# Nanobody mutations against a Streptomycetaceae immunity protein

An arginine sits just after a proline, a methionine and a valine in one of the target's loops, placing a positive charge beside a greasy stretch of the binding site. The target is an immunity protein 35 domain-containing protein from Streptomycetaceae, and the binder is a nanobody.

Target sequence: MTRDEAVEAARAHLREVYGDGPPTIVMLPELSVEHDAAWAVRFDSQEHIDTGDITQAPMVRVVAVFKDGSFVGFPPSAYTTEQSKTWLATGQRPRKPF

Starting nanobody: QVQLVESGGGMVQPGGSLRLSCAASGFTFSTSNMSWVRRAPGKGPEWVSDIDHFMNFTYYADSVKGRFTISRDNAKNTLYLQMNSLKPEDTALYYCVKRGILGGGLVFSWGQGTQVTVSS

Backbone model:
């Protein structure tokens, strides 16, 4: 899966979530990151870009796009950075260790 | 009780460097999105930089891109701002800010701030 393919999958998902806006969604392919199993596709709002005011930005500004087609969506809010890296690399979700 | 305590401010000549720290407690730091905000004399707040908890993705205001670097150390519950090539325009009170959600709305928790003064 190429970056452009991952960006388009993320754009389609965001169109379902946000419709025609607001916020007005802007994809950021140059800031998007490939992992072994998935892409972390970055986006923002045009309103944040125009004003510099983070309160105009979406709270979540990344979409996970799995290369095998198993998932396109927002990352779980409870994941730490390390859990997120493992998930994007392997597709394995962390279990509560306790 | 969210507690955010900034340090590392001071006086520096133009072109100098400073590293700000923010010690965090009273919440789960490793799953929180964090920001640096500055307030210059006679001006409103300016969001300088932001870092998420998912992949440490960052945002920088255009005025600081290439000069400032936000980072975090989840093991130490500490947020950092490395400031290089400082200019007189960077003179401000710098705040560590936690971004969160309460009742479906954005909620911000602020530290007390640390003063940065770049003498011209």

All structures and binding changes here are a computer model's predictions, not laboratory observations. Numbering runs sequentially along each chain and follows no antibody scheme. Each round mutates the parent, the best nanobody so far, in its binding loops: CDR1, CDR2 or CDR3. Mutations carry forward only when a variant becomes the parent.

## Round 1: T58I

Binder T58, in CDR2, hydrogen-bonds through its backbone to target R42. What does isoleucine do here?

Prediction: Computed binding goes down. The model finds no reliable placement for the nanobody. A backbone bond needs no particular side chain, so that contact does not explain the loss.

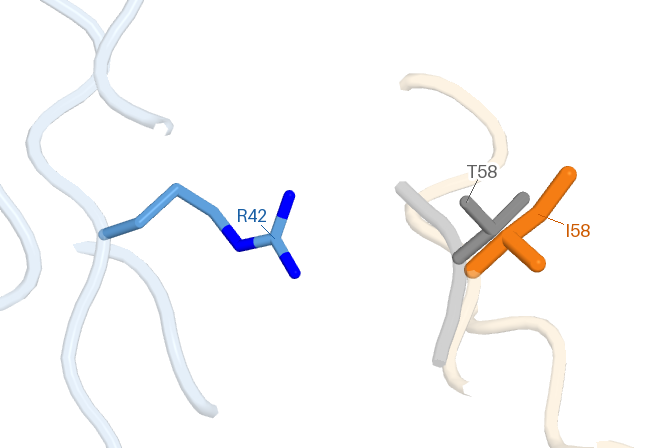
T58I beside target R42, with the old side chain gray, the new one orange and the target blue. Only one of the repeated predictions is pictured each time, with dashes for its possible hydrogen bonds; a bond that most other predictions lack is treated as absent in the text.

## Round 2: F54W

Binder F54, in CDR2, lies against target V62, P75, S84, W87 and L88, with its backbone bonded to S84. How does the larger tryptophan fare?

Prediction: F54W is predicted to boost binding greatly, and this variant becomes the parent. The ring now meets target V60, P75 and S77 and hydrogen-bonds to the P76 backbone, while the S84 bond remains. Tryptophan's ring NH, which phenylalanine lacks, probably anchors it against this loop.

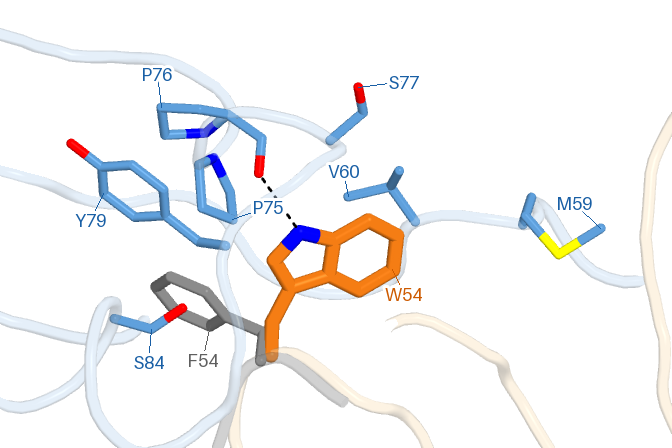
F54W among target V60, P75, P76, S77 and S84.

## Round 3: N56G, I101M, L106N and F108V

Binder N56, in CDR2, touches and hydrogen-bonds to target T81. In CDR3, I101 rests on target M59, and L106 and F108 on target T55. What if all four change?

Prediction: Predicted binding is sharply reduced. Binder G56, M101 and N106 only graze the target, and V108 makes no lasting contact. Thinner hydrophobic packing is a likely cause, though no single mutation can be blamed.

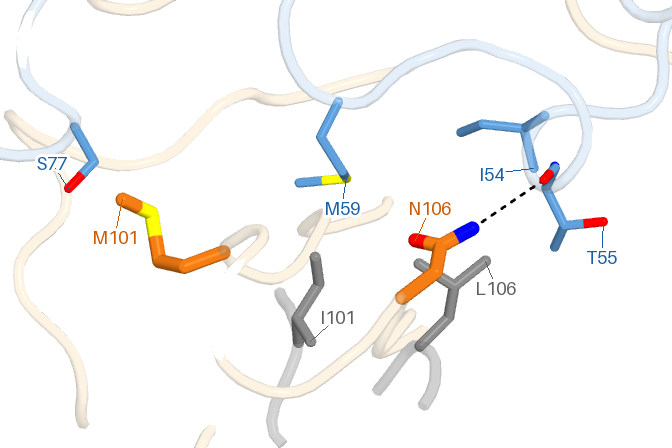
L106N and I101M near target I54, T55 and M59.

## Round 4: W54M, T58Y, Y59T and G100Y

Binder W54 sits against the target loop around P76, and binder T58 bonds to target R42. Y59 in CDR2 contacts target H48, while G100 in CDR3 brushes target M59. What follows from replacing them together?

Prediction: The set is predicted to be very damaging. No convincing complex emerges. Removing the tryptophan and adding two bulky tyrosines could each disturb the fit, but their effects cannot be separated.

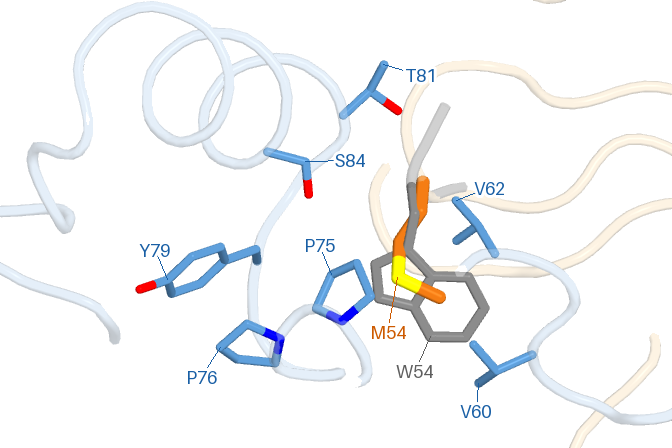
W54M with target V60, P75, P76 and S84.

## Round 5: N56D

Binder N56 hydrogen-bonds to and leans on T81 in a target helix. Does a negative charge of similar shape matter?

Prediction: N56D is predicted to be tolerated, and the parent stays. Binder D56 has no stable contact, but binder D52 gains a salt bridge to target R61. Gains and losses around the interface may cancel.

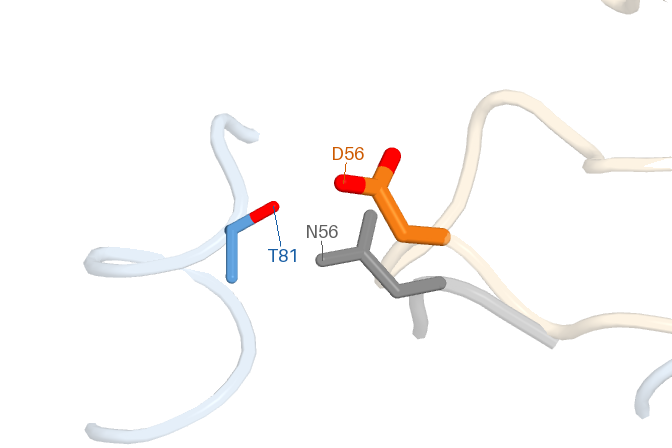
N56D beside target T81.

## Round 6: T31Y

Binder T31, in CDR1, touches target A78. What happens with an aromatic ring in its place?

Prediction: Computed binding goes down steeply. The nanobody's position becomes uncertain. Tyrosine may be too bulky for the space beside this target loop.

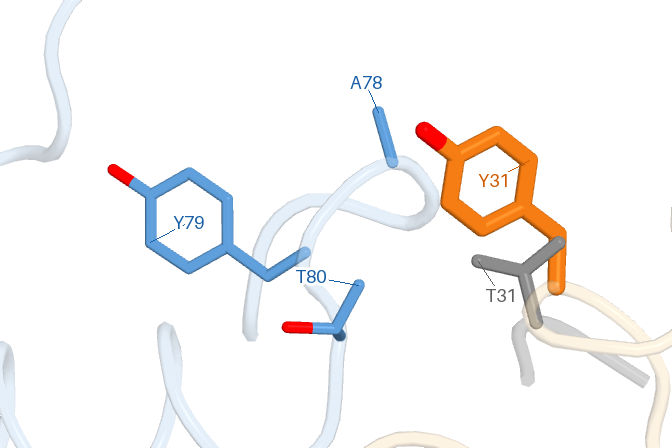
T31Y near target A78, Y79 and T80.

## Round 7: D50M and T58E

Binder D50, in CDR2, contacts target I54 and forms a salt bridge with R61, while binder T58 bonds to target R42. What comes of removing one acid and adding another?

Prediction: The pair is predicted to diminish binding severely. No dependable bound structure results. Methionine cannot form the salt bridge, a plausible cause, although T58E may contribute too.

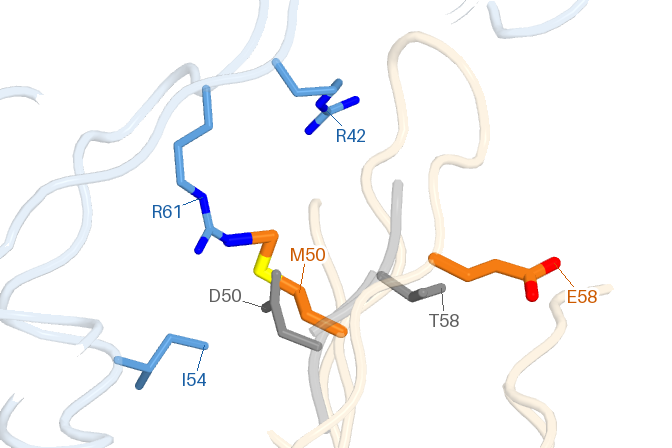
D50M and T58E with target R42, I54 and R61.

## Round 8: T31I, M55L, F57L and R99I

Binder T31 touches target A78. In CDR2, M55 contacts target H35, A40, V62, K85 and L88, and F57 contacts target V33, R42 and V62. R99, in CDR3, lies on target I54 near the positive R61. How do branched hydrophobic residues serve at all four?

Prediction: Predicted binding is improved, making this the parent. Binder I31 and I99 still meet target A78 and I54, respectively. Binder L55 rests on target S84 and L88, and binder L57 on target R42 and V62. Relief of repulsion from target R61 may help, but no mutation is tested alone.

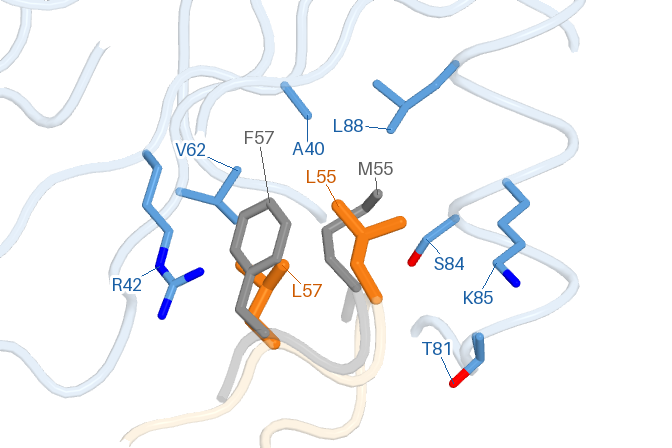
M55L and F57L among target R42, V62, S84 and L88.

## Round 9: I31M, D50Y, H53D and N56S

Binder I31, D50 and N56 engage target A78, R61 and T81, respectively. H53, in CDR2, hydrogen-bonds to target S77, Y79 and T81. What is the effect of exchanging all four?

Prediction: Computed binding goes down a long way. The model cannot place the nanobody with confidence. Losing the salt bridge and the histidine together may strip out polar anchors, though each mutation's share is unknown.

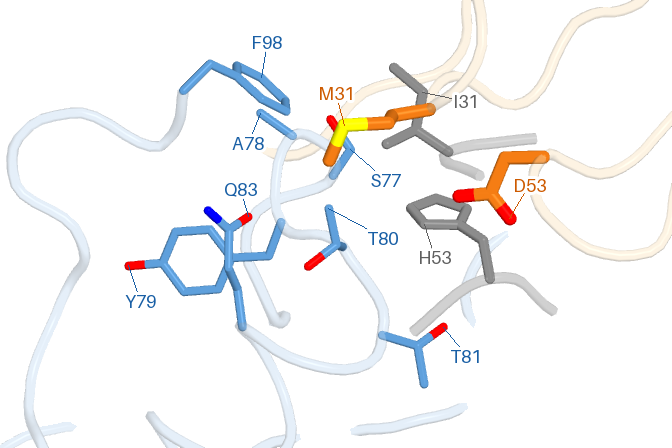
I31M and H53D near target S77, A78, Y79 and T81.

## Round 10: W54M

Binder W54 contacts target V60, P75 and S77 and bonds to the P76 backbone. How does flexible methionine compare?

Prediction: W54M is predicted to diminish binding. Methionine still reaches target V60 and P75 but loses S77 and the P76 bond. Hydrophobic contact alone seems an incomplete substitute.

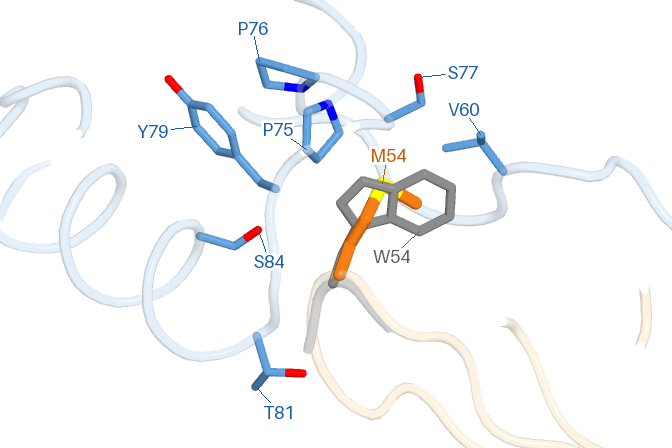
W54M beside target V60, P75, P76 and S77.

## Round 11: L57E

Binder L57 lies across R42 and V62 on the target's strands. What does glutamate do beside that arginine?

Prediction: L57E is predicted to be highly damaging. No trustworthy binding arrangement appears. Burying a charge against valine probably costs more than pairing with arginine could repay.

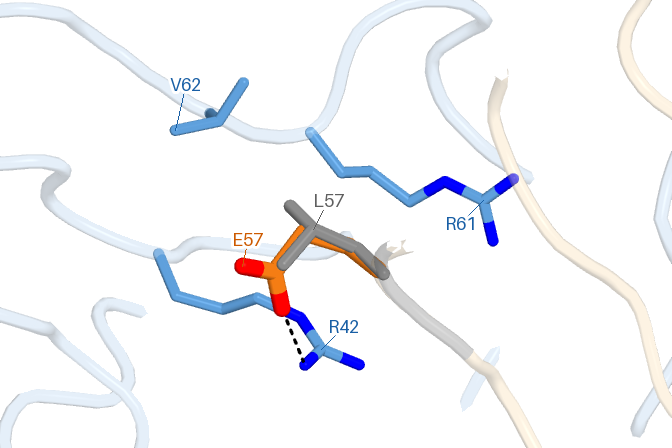
L57E with target R42, R61 and V62.

## Round 12: I99V and L106Y

In CDR3, I99 rests on target I54, while L106 only skims target I54, T55 and M59. What if the first shrinks and the second grows?

Prediction: The pair is predicted to be advantageous, and the variant becomes the parent. Binder V99 still meets target I54. Binder Y106 settles against target T55 and M59 and hydrogen-bonds to the A57 backbone. Its longer reach may explain the gain, though V99 could share the credit.

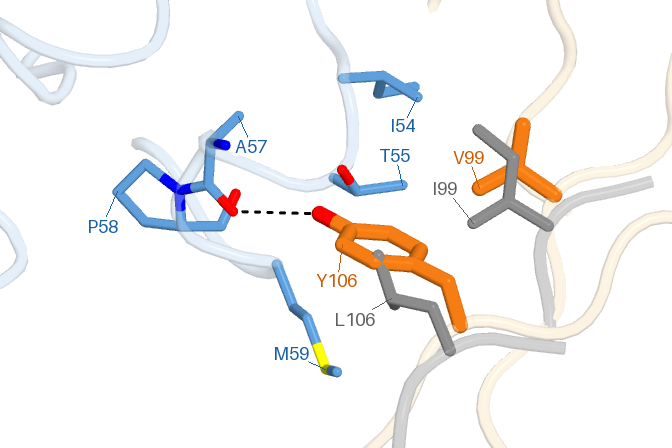
L106Y and I99V among target I54, T55, A57 and M59.

## Round 13: W54F and N56D

Binder W54 now touches target Y79 as well as V60, P75 and S77, and still bonds to P76. Binder N56 hardly reaches target T81. How do phenylalanine and aspartate fare together?

Prediction: Predicted binding is reduced. Binder D56 contacts and hydrogen-bonds to target T81, but binder F54 loses target Y79 and the P76 bond. Those losses apparently outweigh the gain.

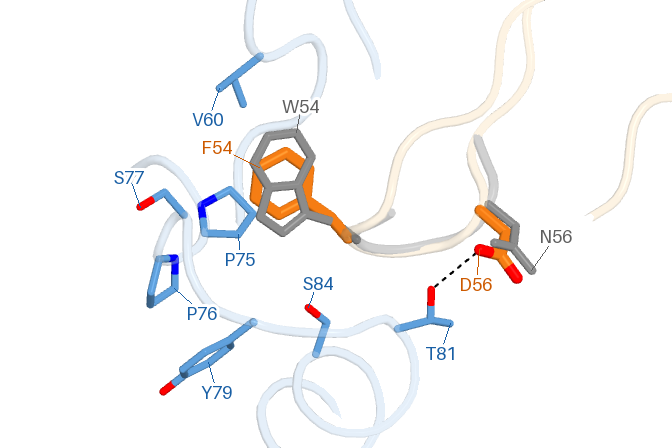
W54F and N56D near target P75, P76, Y79 and T81.

## Round 14: L57Q

Binder L57 contacts target R42 and V62. What about a polar but uncharged replacement?

Prediction: Computed binding goes down sharply. Glutamine touches the same two residues, so the contacts alone say little about why. As with glutamate, a polar tip probably suits this hydrophobic spot poorly.

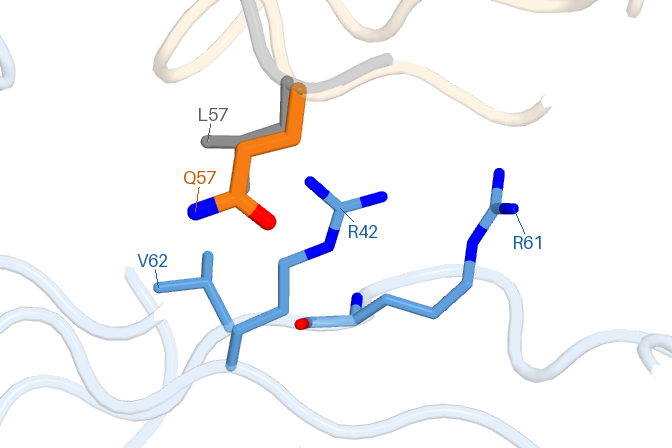
L57Q beside target R42, R61 and V62.

## Round 15: Y106M

Binder Y106 lies on target T55 and M59 and bonds to the A57 backbone. What changes with methionine?

Prediction: Predicted binding is essentially unchanged, and the parent keeps tyrosine. Methionine contacts target I54 and M59 without the hydrogen bond, suggesting that hydrophobic reach is enough here.

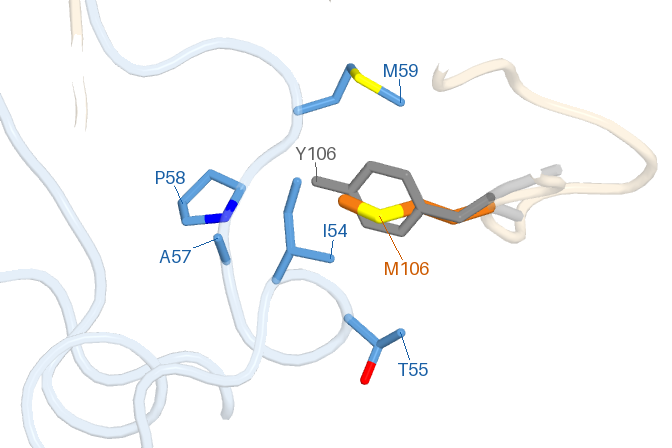
Y106M with target I54, T55, A57 and M59.

## Round 16: W54F

Binder W54 nestles among target V60, P75, S77 and Y79 and bonds to P76. What does phenylalanine do on its own?

Prediction: W54F is predicted to diminish binding greatly. The contact with target Y79 and the P76 bond disappear again, supporting a role for the ring NH. The milder loss in round 13 suggests that N56D partly compensates there.

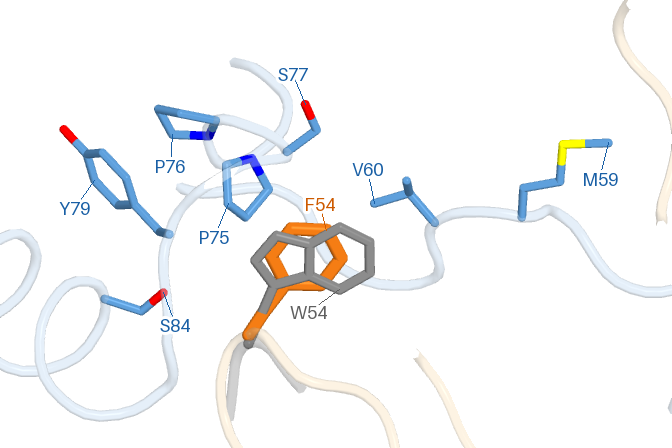
W54F among target V60, P75, P76, S77 and Y79.

## Round 17: H53T

The side chain of binder H53 bonds to the target backbone at S77 and Y79, and its own backbone bonds to target T81. How does threonine compare?

Prediction: Predicted binding is heavily reduced. The model settles on no reliable complex. Threonine is probably too short to reproduce histidine's bonds to the loop.

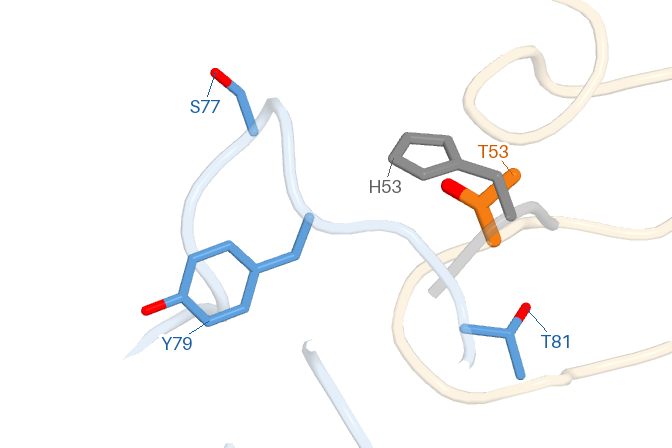
H53T laid onto the parent's pose, with target S77, Y79 and T81.

## Round 18: W54F and L57F

Binder W54 sits against the target loop around P76, and binder L57 on target R42 and V62. What do two phenylalanines bring?

Prediction: The combination is predicted to be strongly damaging. Binder F54 shifts toward target V62, S84, W87 and L88 and lacks the P76 bond, while binder F57 adds target V33 and A40. The extra packing apparently cannot make up for the tryptophan. W54F alone is already costly, so the effect of L57F is unclear.

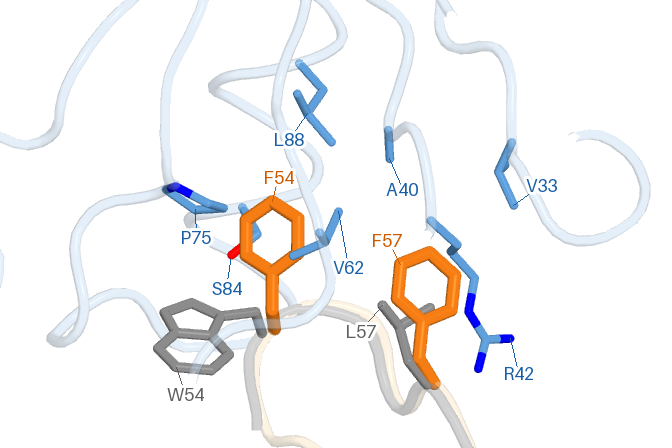
W54F and L57F near target V33, R42, V62, P75 and L88.

## The resulting design

The best design is the round 12 variant, carrying T31I, F54W, M55L, F57L, R99V and L106Y relative to the start. Its predicted binding is greatly improved, and its interface is modelled with confidence.

Final nanobody: QVQLVESGGGMVQPGGSLRLSCAASGFTFSISNMSWVRRAPGKGPEWVSDIDHWLNLTYYADSVKGRFTISRDNAKNTLYLQMNSLKPEDTALYYCVKVGILGGGYVFSWGQGTQVTVSS

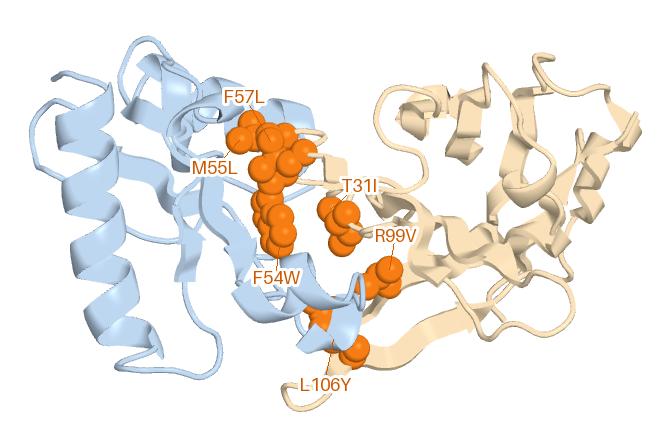
The whole final complex, with the target pale blue, the binder pale orange and side chains that differ from the start as orange spheres.

## What this target wants from a binder

The predictions favor an interface centred on CDR2. The clearest preferences are tryptophan at binder position 54 and histidine at 53, both hydrogen-bonding to the backbone of the target loop from P76 to Y79, and a hydrophobic residue such as leucine at binder position 57, over target R42 and V62.

Evidence from combined mutations is less direct. It favors binder D50 paired with target R61, leucine at binder position 55 against the target helix, and compact, uncharged residues at binder positions 31 and 99. In CDR3, the predictions favor hydrophobic cover for target I54, T55 and M59, supplied by binder I101, F108 and either tyrosine or methionine at 106. Binder position 56 accepts asparagine or aspartate.

On the binder, the predictions argue against phenylalanine or methionine at 54, threonine at 53, glutamate or glutamine at 57, tyrosine at 31 and isoleucine at 58. A positive charge beside target R61 is probably also best avoided.